# Substitutions in a Nanobody Against Peroxin-14

The target was Peroxin-14 from Trypanosoma.

Target sequence: GAMAWPEESEKRKRVSSAVQFLHDSRVKITPAANKIQFLKSKGLTTEEVCEAFEKAGQTIPLDEIKKIMN

Starting nanobody, numbered sequentially along its chain like the target: QVQLVESGGGSVQAGGSLRLSCAASGVDFDNSAWGWFRQAPGKQREFVAAAERISGVKFYADSVKGRFTITRDNAKNTMYLQMDSLKPEDTAVYYCNARVTLRRGRIEHYWGQGTQVTVSS

Predicted structure:
């Protein structure tokens, strides 16, 4: 197929779904740790979780994300 | 403006080694993902290796796994591709690629001009 980084389309799909989750009004009032844990349970990598928060325009300290993802 | 300059290409006998460099300017080097691609004559450009922006996790094409190593030197804003146990089928123009994250998480790709690697039997 087209020139692409490995698994780029599957990564984009996971990130897009995560952004949808993060924009839900009920989710917006949820503690960051719970949001990160949920995304981890859905199989997102640390890279993908960080990307999702960036795309959602929500600032979470990288150290907090890494703590929960490890 | 983003500039990527590859170097280190050349001719080598099969079994030899080369190290390619990609020097970057005009980009947030520490906050970008980096990749190497190659294109042999008459073929599509293909993925070779990459390092992720945040985790640093590295990915390699099956054809080069165990022989090639991607590394970075943040002090020099430079990515490297160490190529060992080279084979004639590794002959190609090698391109570095920056996967840059912009505002609101938009992704842009920038490419170098390429460096020729020729492996003779």
């Amino acid at each position: 197929g087209a020139m692409a980084w490995p698994e780029e389309s599957e990564k984009r799909k996971r990130v897009s779904s995560a952004v949808q989750f993060l924009h839900d009004s009920r989710v917006k009032i949820t503690p960051a740790a719970n949001k990160i844990q949920f995304l981890k349970s859905k199989g997102l990598t640390t890279e993908e979780v960080c990307e999702a928060f960036e795309k959602a325009g929500q600032t979470i300290p990288l150290d907090e994300i890494k703590k929960i993802m490890n | 403006q983003v500039q990527l300059v590859e170097s280190g290409g050349g001719s080598v006998q099969a079994g030899g080694s080369l190290r390619l460099s990609c020097a970057a300017s005009g980009v947030d080097f520490d906050n970008s993902a980096w990749g190497w691609f190659r294109q042999a004559p008459g073929k599509q450009r293909e993925f070779v290796a990459a390092a992720e922006r945040i985790s640093g996790v590295k990915f390699y094409a099956d054809s080069v796994k165990g022989r090639f190593t991607i590394t970075r030197d943040n002090a020099k804003n430079t990515m490297y591709l160490q190529m060992d146990s080279l084979k004639p089928e590794d002959t190609a123009v090698y391109y570095c690629n920056a996967r840059v994250t912009l505002r609101r998480g938009r992704i842009e790709h920038y490419w170098g001009q390429g460096t020729q690697v020729t492996v003779s039997s």

Every structure and every effect on binding described here came from computation, not from experiment.

## Round 1: G105->K

With G105->K in the binder's CDR3, predicted binding suffered relative to the starting design, which remained the baseline. The glycine backbone had formed a hydrogen bond with target K55, whereas the variant could not be placed reliably. A lysine here may have repelled target K55, or disfavored a backbone shape that glycine adopts easily.

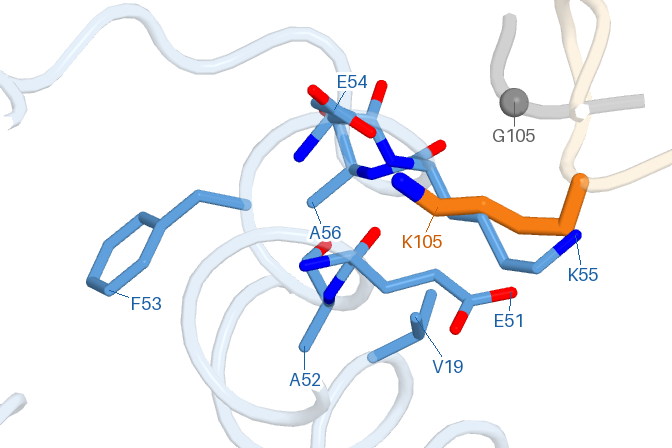
G105->K overlaid on the earlier pose near target E51, E54 and K55, with the old residue gray, the new side chain orange and target residues blue. Throughout, dashed lines are the polar contacts of just the one model drawn; the description keeps to bonds found in a majority of the models.

## Round 2: A33->G and A50->G

The variant combining A33->G in CDR1 and A50->G in CDR2 was predicted to be affinity-enhancing. Both alanines had rested against target W5. The glycines only grazed it, but binder F47 gained contact with that tryptophan. Removing the methyl groups may have let the large indole ring settle against an aromatic partner. Both substitutions entered the baseline, their separate contributions unknown.

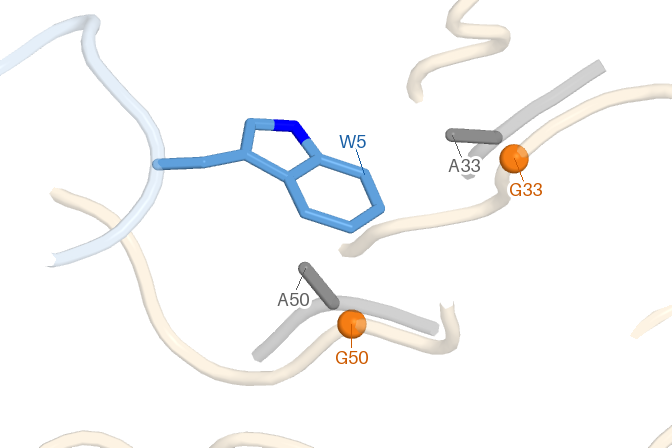
A33->G and A50->G beside target W5.

## Round 3: I54->E

The I54->E variant's affinity was estimated to be far lower than that of the baseline. In CDR2, binder I54 had lain against target E47, C50 and L62, with a backbone hydrogen bond to the first of these. No dependable complex emerged for the variant. Glutamate probably suited the site poorly because it brought a negative charge to a partly nonpolar patch beside another carboxylate.

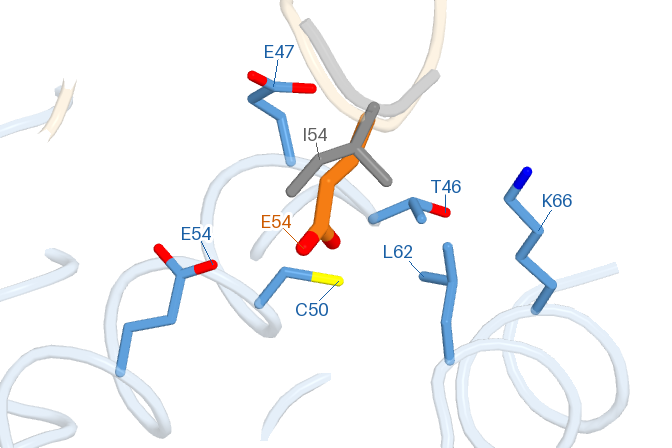
I54->E overlaid on the earlier pose near target E47, C50 and L62.

## Round 4: R53->S and R104->Y

The computed effect of R53->S with R104->Y on binding was strongly detrimental. Binder R53, in CDR2, had made a salt bridge with target E54 and a backbone hydrogen bond to target E47. Binder R104, in CDR3, had only brushed target E54 and K55. Loss of the salt bridge was a plausible cause, but the variant's placement was uncertain and neither substitution could be blamed alone.

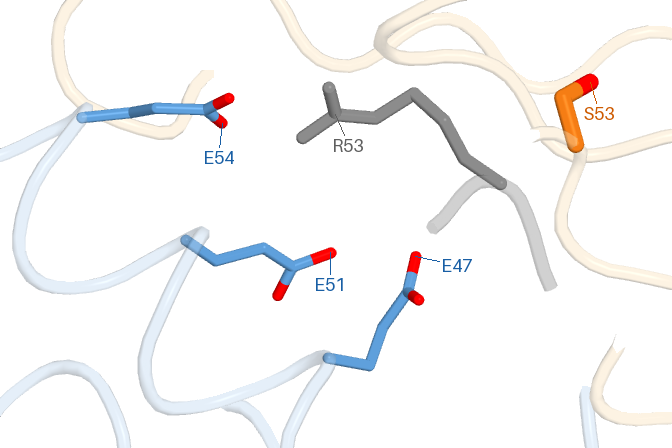
R53->S overlaid on the earlier pose near target E47, E51 and E54.

## Round 5: A51->I and R99->Y

Relative to the baseline, A51->I with R99->Y sharply lowered predicted affinity. Binder A51, in CDR2, had scarcely reached target W5, while R99, in CDR3, had leaned on that ring and formed salt bridges with target E8 and E51. The variant gave no trustworthy pose. Tyrosine could not supply the positive charge, although the bulkier isoleucine might also have disturbed CDR2.

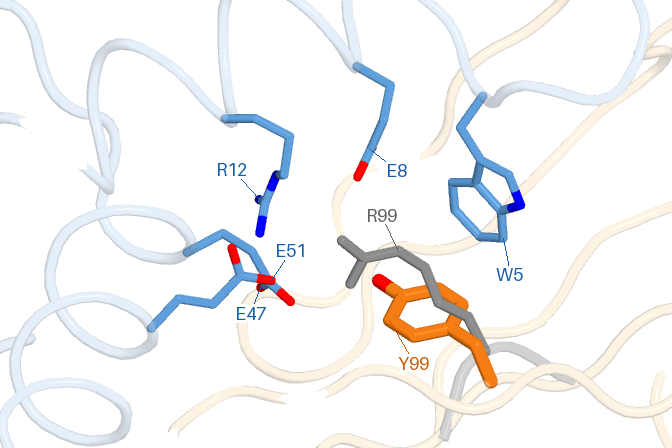
R99->Y overlaid on the earlier pose near target W5, E8 and E51.

## Round 6: R53->N and N97->F

When R53->N was paired with N97->F, modelled binding suffered greatly, and the new contacts could not be assigned. Asparagine lacked the charge with which binder R53 had engaged target E54. In CDR3, phenylalanine lacked the polar group with which binder N97 had hydrogen-bonded to target W5. Either loss might have accounted for the result.

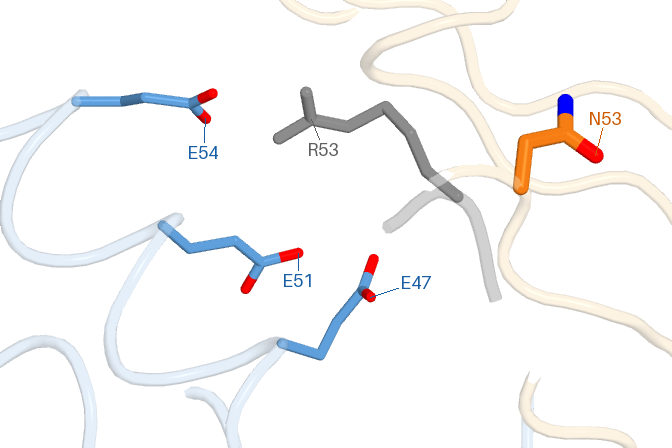
R53->N overlaid on the earlier pose near target E47, E51 and E54.

## Round 7: W34->I and N97->F

The variant carrying W34->I and N97->F was predicted to be strongly affinity-lowering, and its position on the target was unresolved. Phenylalanine again removed a hydrogen-bonding partner of target W5. Binder W34, in CDR1, had made only marginal contact with that residue, so any harm from replacing it may have arisen within the nanobody's own fold. The two effects could not be separated.

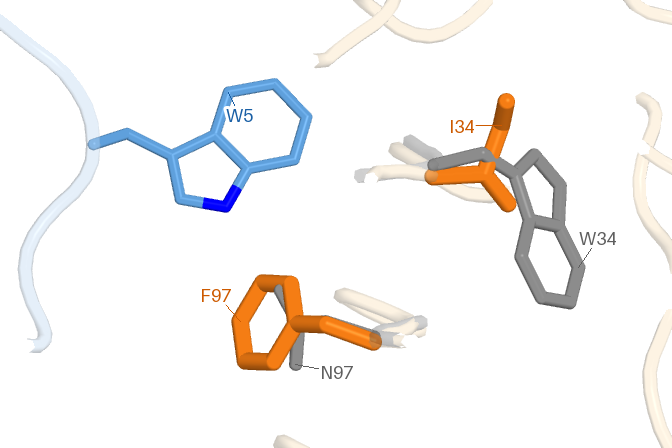
N97->F and W34->I overlaid on the earlier pose beside target W5.

## Round 8: W34->Y and E52->I

For W34->Y with E52->I, affinity was estimated to lie far below the baseline. Binder E52, in CDR2, had formed a salt bridge with target K11 while lying against the like-charged target E47, whereas binder W34 had been peripheral. The variant had no reliable pose. Losing the pairing with lysine was a reasonable explanation, though the tyrosine may have contributed.

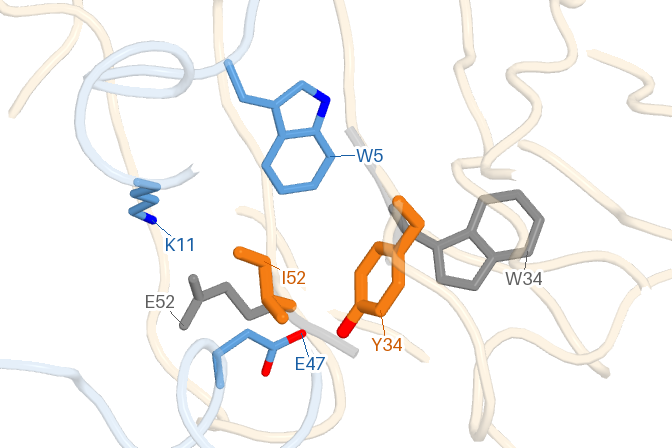
E52->I and W34->Y overlaid on the earlier pose near target W5, K11 and E47.

## Round 9: I107->L

The predicted effect of I107->L, in CDR3, was detrimental. Isoleucine had lightly touched target R12 and E51, and leucine instead skimmed target E8 and R12. Binder R99 also lost its salt bridge with target E51. The altered branching may have shifted neighboring side chains, but these contacts did not establish what caused the decline.

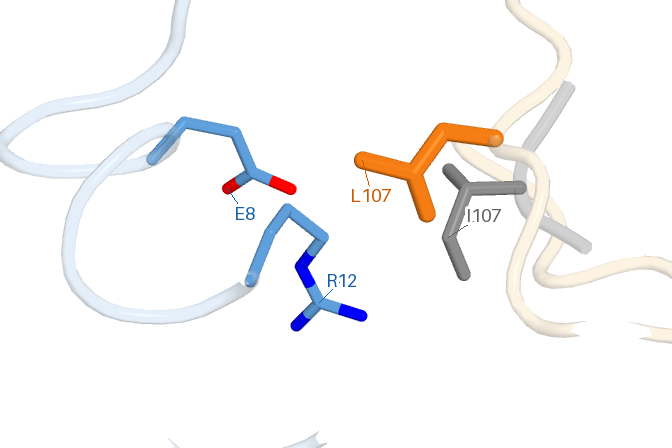
I107->L near target E8 and R12, with the old binder overlaid on the new pose.

## Round 10: R53->N

Against the baseline, still the design from round 2, R53->N alone greatly lowered predicted affinity. No credible complex was obtained, so this substitution was damaging even without its partner from round 6. A short, neutral amide presumably could not replace arginine's salt bridge with target E54.

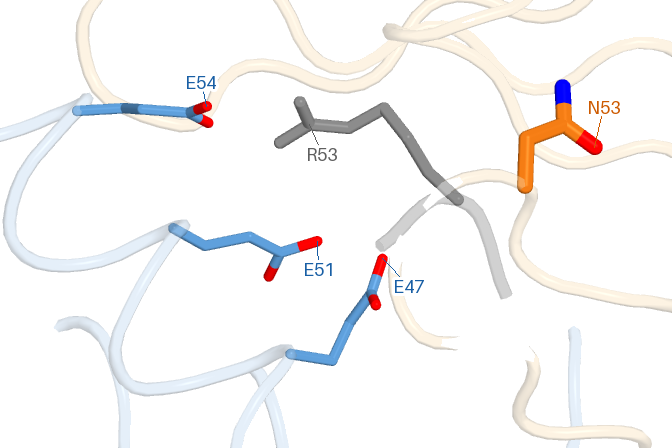
R53->N superimposed on the earlier pose beside target E47, E51 and E54.

## Round 11: E52->R

With E52->R, computed binding suffered severely. Reversing the charge might have been expected to relieve repulsion from target E47, but the variant could not be positioned with confidence. The original salt bridge with target K11 apparently mattered more, and arginine would have set one positive charge against another.

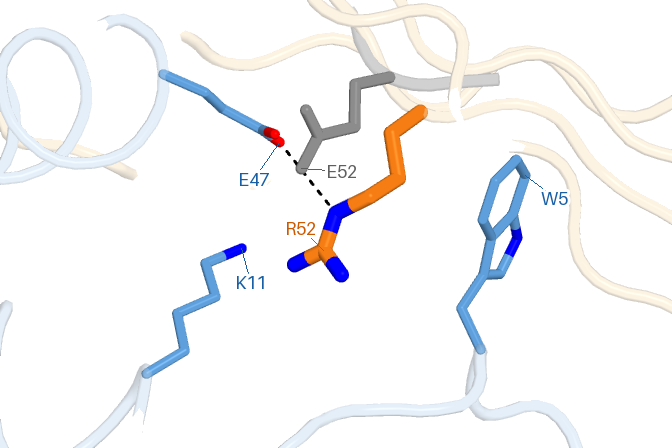
E52->R near target W5, K11 and E47.

## Round 12: F59->Y and R104->P

The combination of F59->Y and R104->P was predicted to be strongly affinity-lowering. Binder F59, in CDR2, had rested on target P6, while binder R104 had only skirted target E54 and K55. The new arrangement was uncertain. Proline may have constrained CDR3 unfavorably, or the added hydroxyl may have fitted poorly at a nonpolar contact.

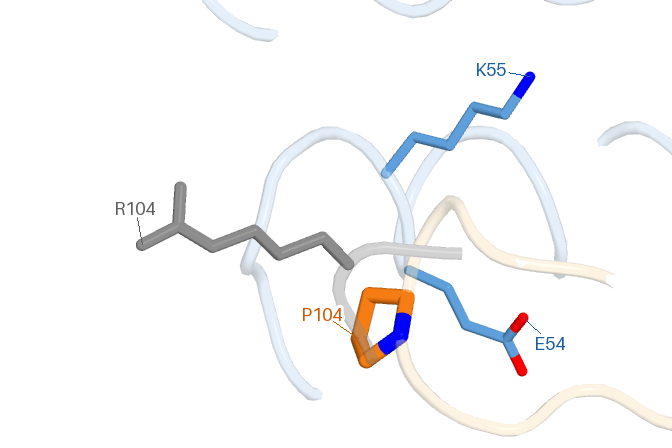
R104->P near target E54 and K55.

## Round 13: R53->K

The R53->K variant's affinity was estimated to be far lower than the baseline's. Lysine preserved the positive charge that had paired with target E54, yet it yielded no convincing pose. Taken with the serine and asparagine variants, this suggested that the position needed arginine's reach or its flat, hydrogen-bonding guanidinium group as well as its charge.

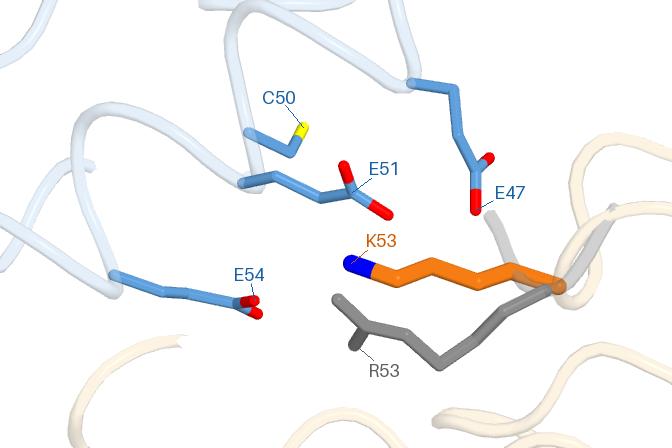
R53->K overlaid on the earlier pose near target E47, C50, E51 and E54.

## Round 14: N97->E

The modelled effect of N97->E on binding was highly favorable. Glutamate kept the hydrogen bond to target W5, and binder F59 gained contact with the same ring. A charged carboxylate may have accepted the indole NH hydrogen bond more strongly than the neutral amide had. The gain came even though binder F37 lost contact with target A4 and binder R99 lost its salt bridge with target E51. This variant became the baseline.

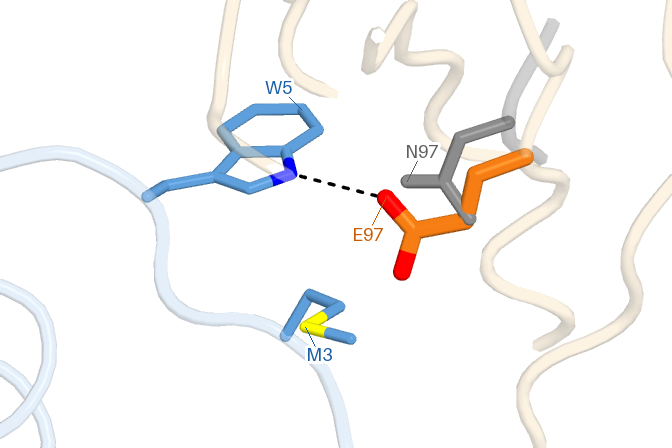
N97->E beside target M3 and W5.

## Round 15: F59->R and E97->K

Relative to the new baseline, F59->R with E97->K greatly lowered predicted affinity. Binder R59 still met target P6 but no longer lay against target W5. Binder K97 lost the hydrogen bond and only grazed target M3 and W5. Both substitutions thus loosened the tryptophan's surroundings, and either could have been responsible. The salt bridge from binder R99 to target E51 returned without rescuing the design.

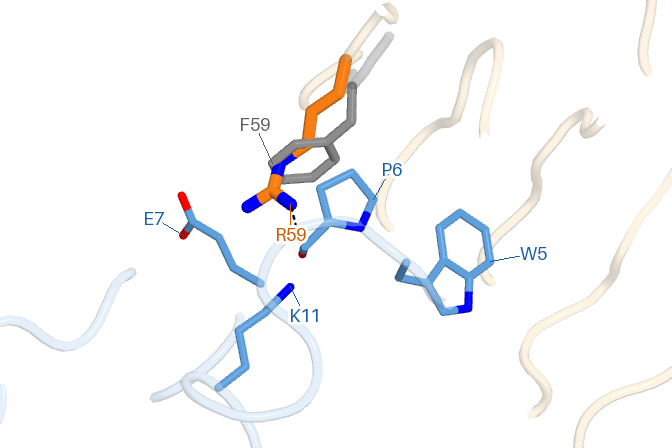
F59->R near target W5, P6, E7 and K11.

## Round 16: E52->N

With E52->N, predicted binding suffered heavily, and no reliable placement was found. Asparagine remained polar and removed the like charge beside target E47, but could not form a salt bridge with target K11. The isoleucine, arginine and asparagine variants were all consistent with a need for negative charge here.

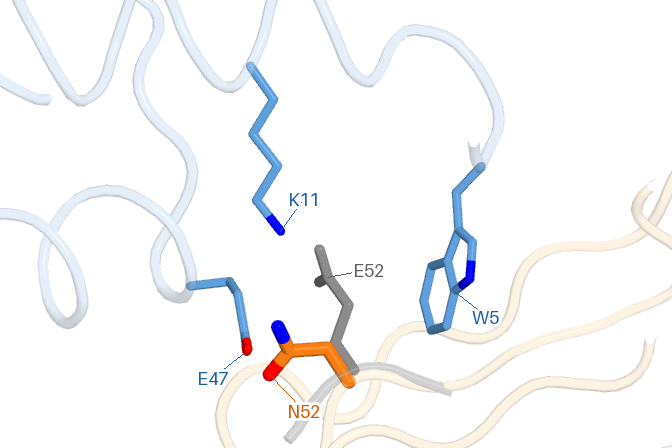
E52->N overlaid on the earlier pose near target W5, K11 and E47.

## Round 17: E97->L

Variant E97->L was predicted to be strongly affinity-lowering. Leucine lay against target W5 but could not hydrogen-bond to it. Binder F37 lost its contact with target W5 and regained target A4, while binder R99 recovered its bridge to target E51. Nonpolar contact seemed a poor replacement for an acceptor at position 97, in keeping with the phenylalanine and lysine variants.

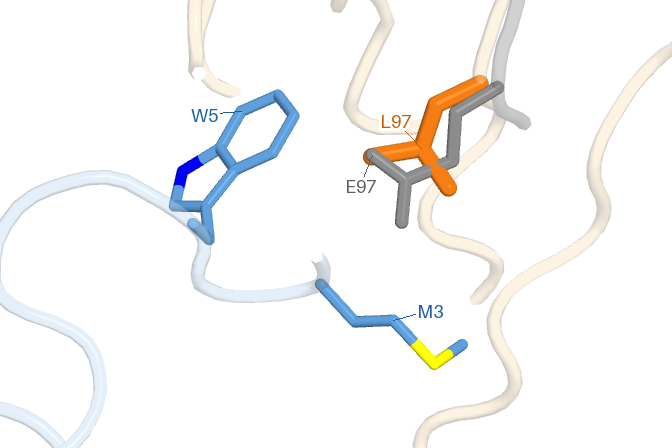
E97->L beside target M3 and W5.

## The final design and what the target favored

The best design came from round 14 and carried A33->G, A50->G and N97->E. Its predicted binding was far better than that of the starting nanobody, and its interface was modelled with moderate confidence.

Final sequence: QVQLVESGGGSVQAGGSLRLSCAASGVDFDNSGWGWFRQAPGKQREFVAGAERISGVKFYADSVKGRFTITRDNAKNTMYLQMDSLKPEDTAVYYCEARVTLRRGRIEHYWGQGTQVTVSS

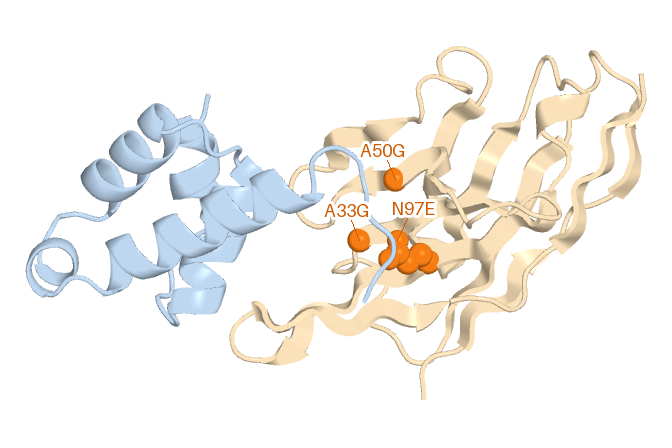
The final complex, with the target pale blue, the binder pale orange and the side chains that differ from the start as orange spheres.

The predictions favored a binder that surrounded target W5 with aromatic side chains at F37, F47 and F59, the long arginine at 99, and a hydrogen-bond acceptor at 97, where glutamate was the best residue tried. Glycines at binder positions 33 and 50 were preferred as a pair, perhaps because they left room for the ring. Binder F37, R45 and W111 covered target M3, although they were never varied.

Along the target's helices, the predictions favored binder E52 opposite target K11, arginine specifically at binder position 53 opposite target E54, and the nonpolar binder I54 against target C50 and L62. Binder residues 53 to 55 made backbone hydrogen bonds to target E47, and binder G105 made one to target K55. Binder R99 paired with target E8, while its bridge to target E51 appeared dispensable.

The changes to avoid in the binder, according to these predictions, were removing or reversing the charge at 52, placing an acid at 54 or a lysine at 105, and giving up the acceptor at 97. Even the conservative R53->K and I107->L were disfavored, suggesting that side-chain shape mattered along with chemical class.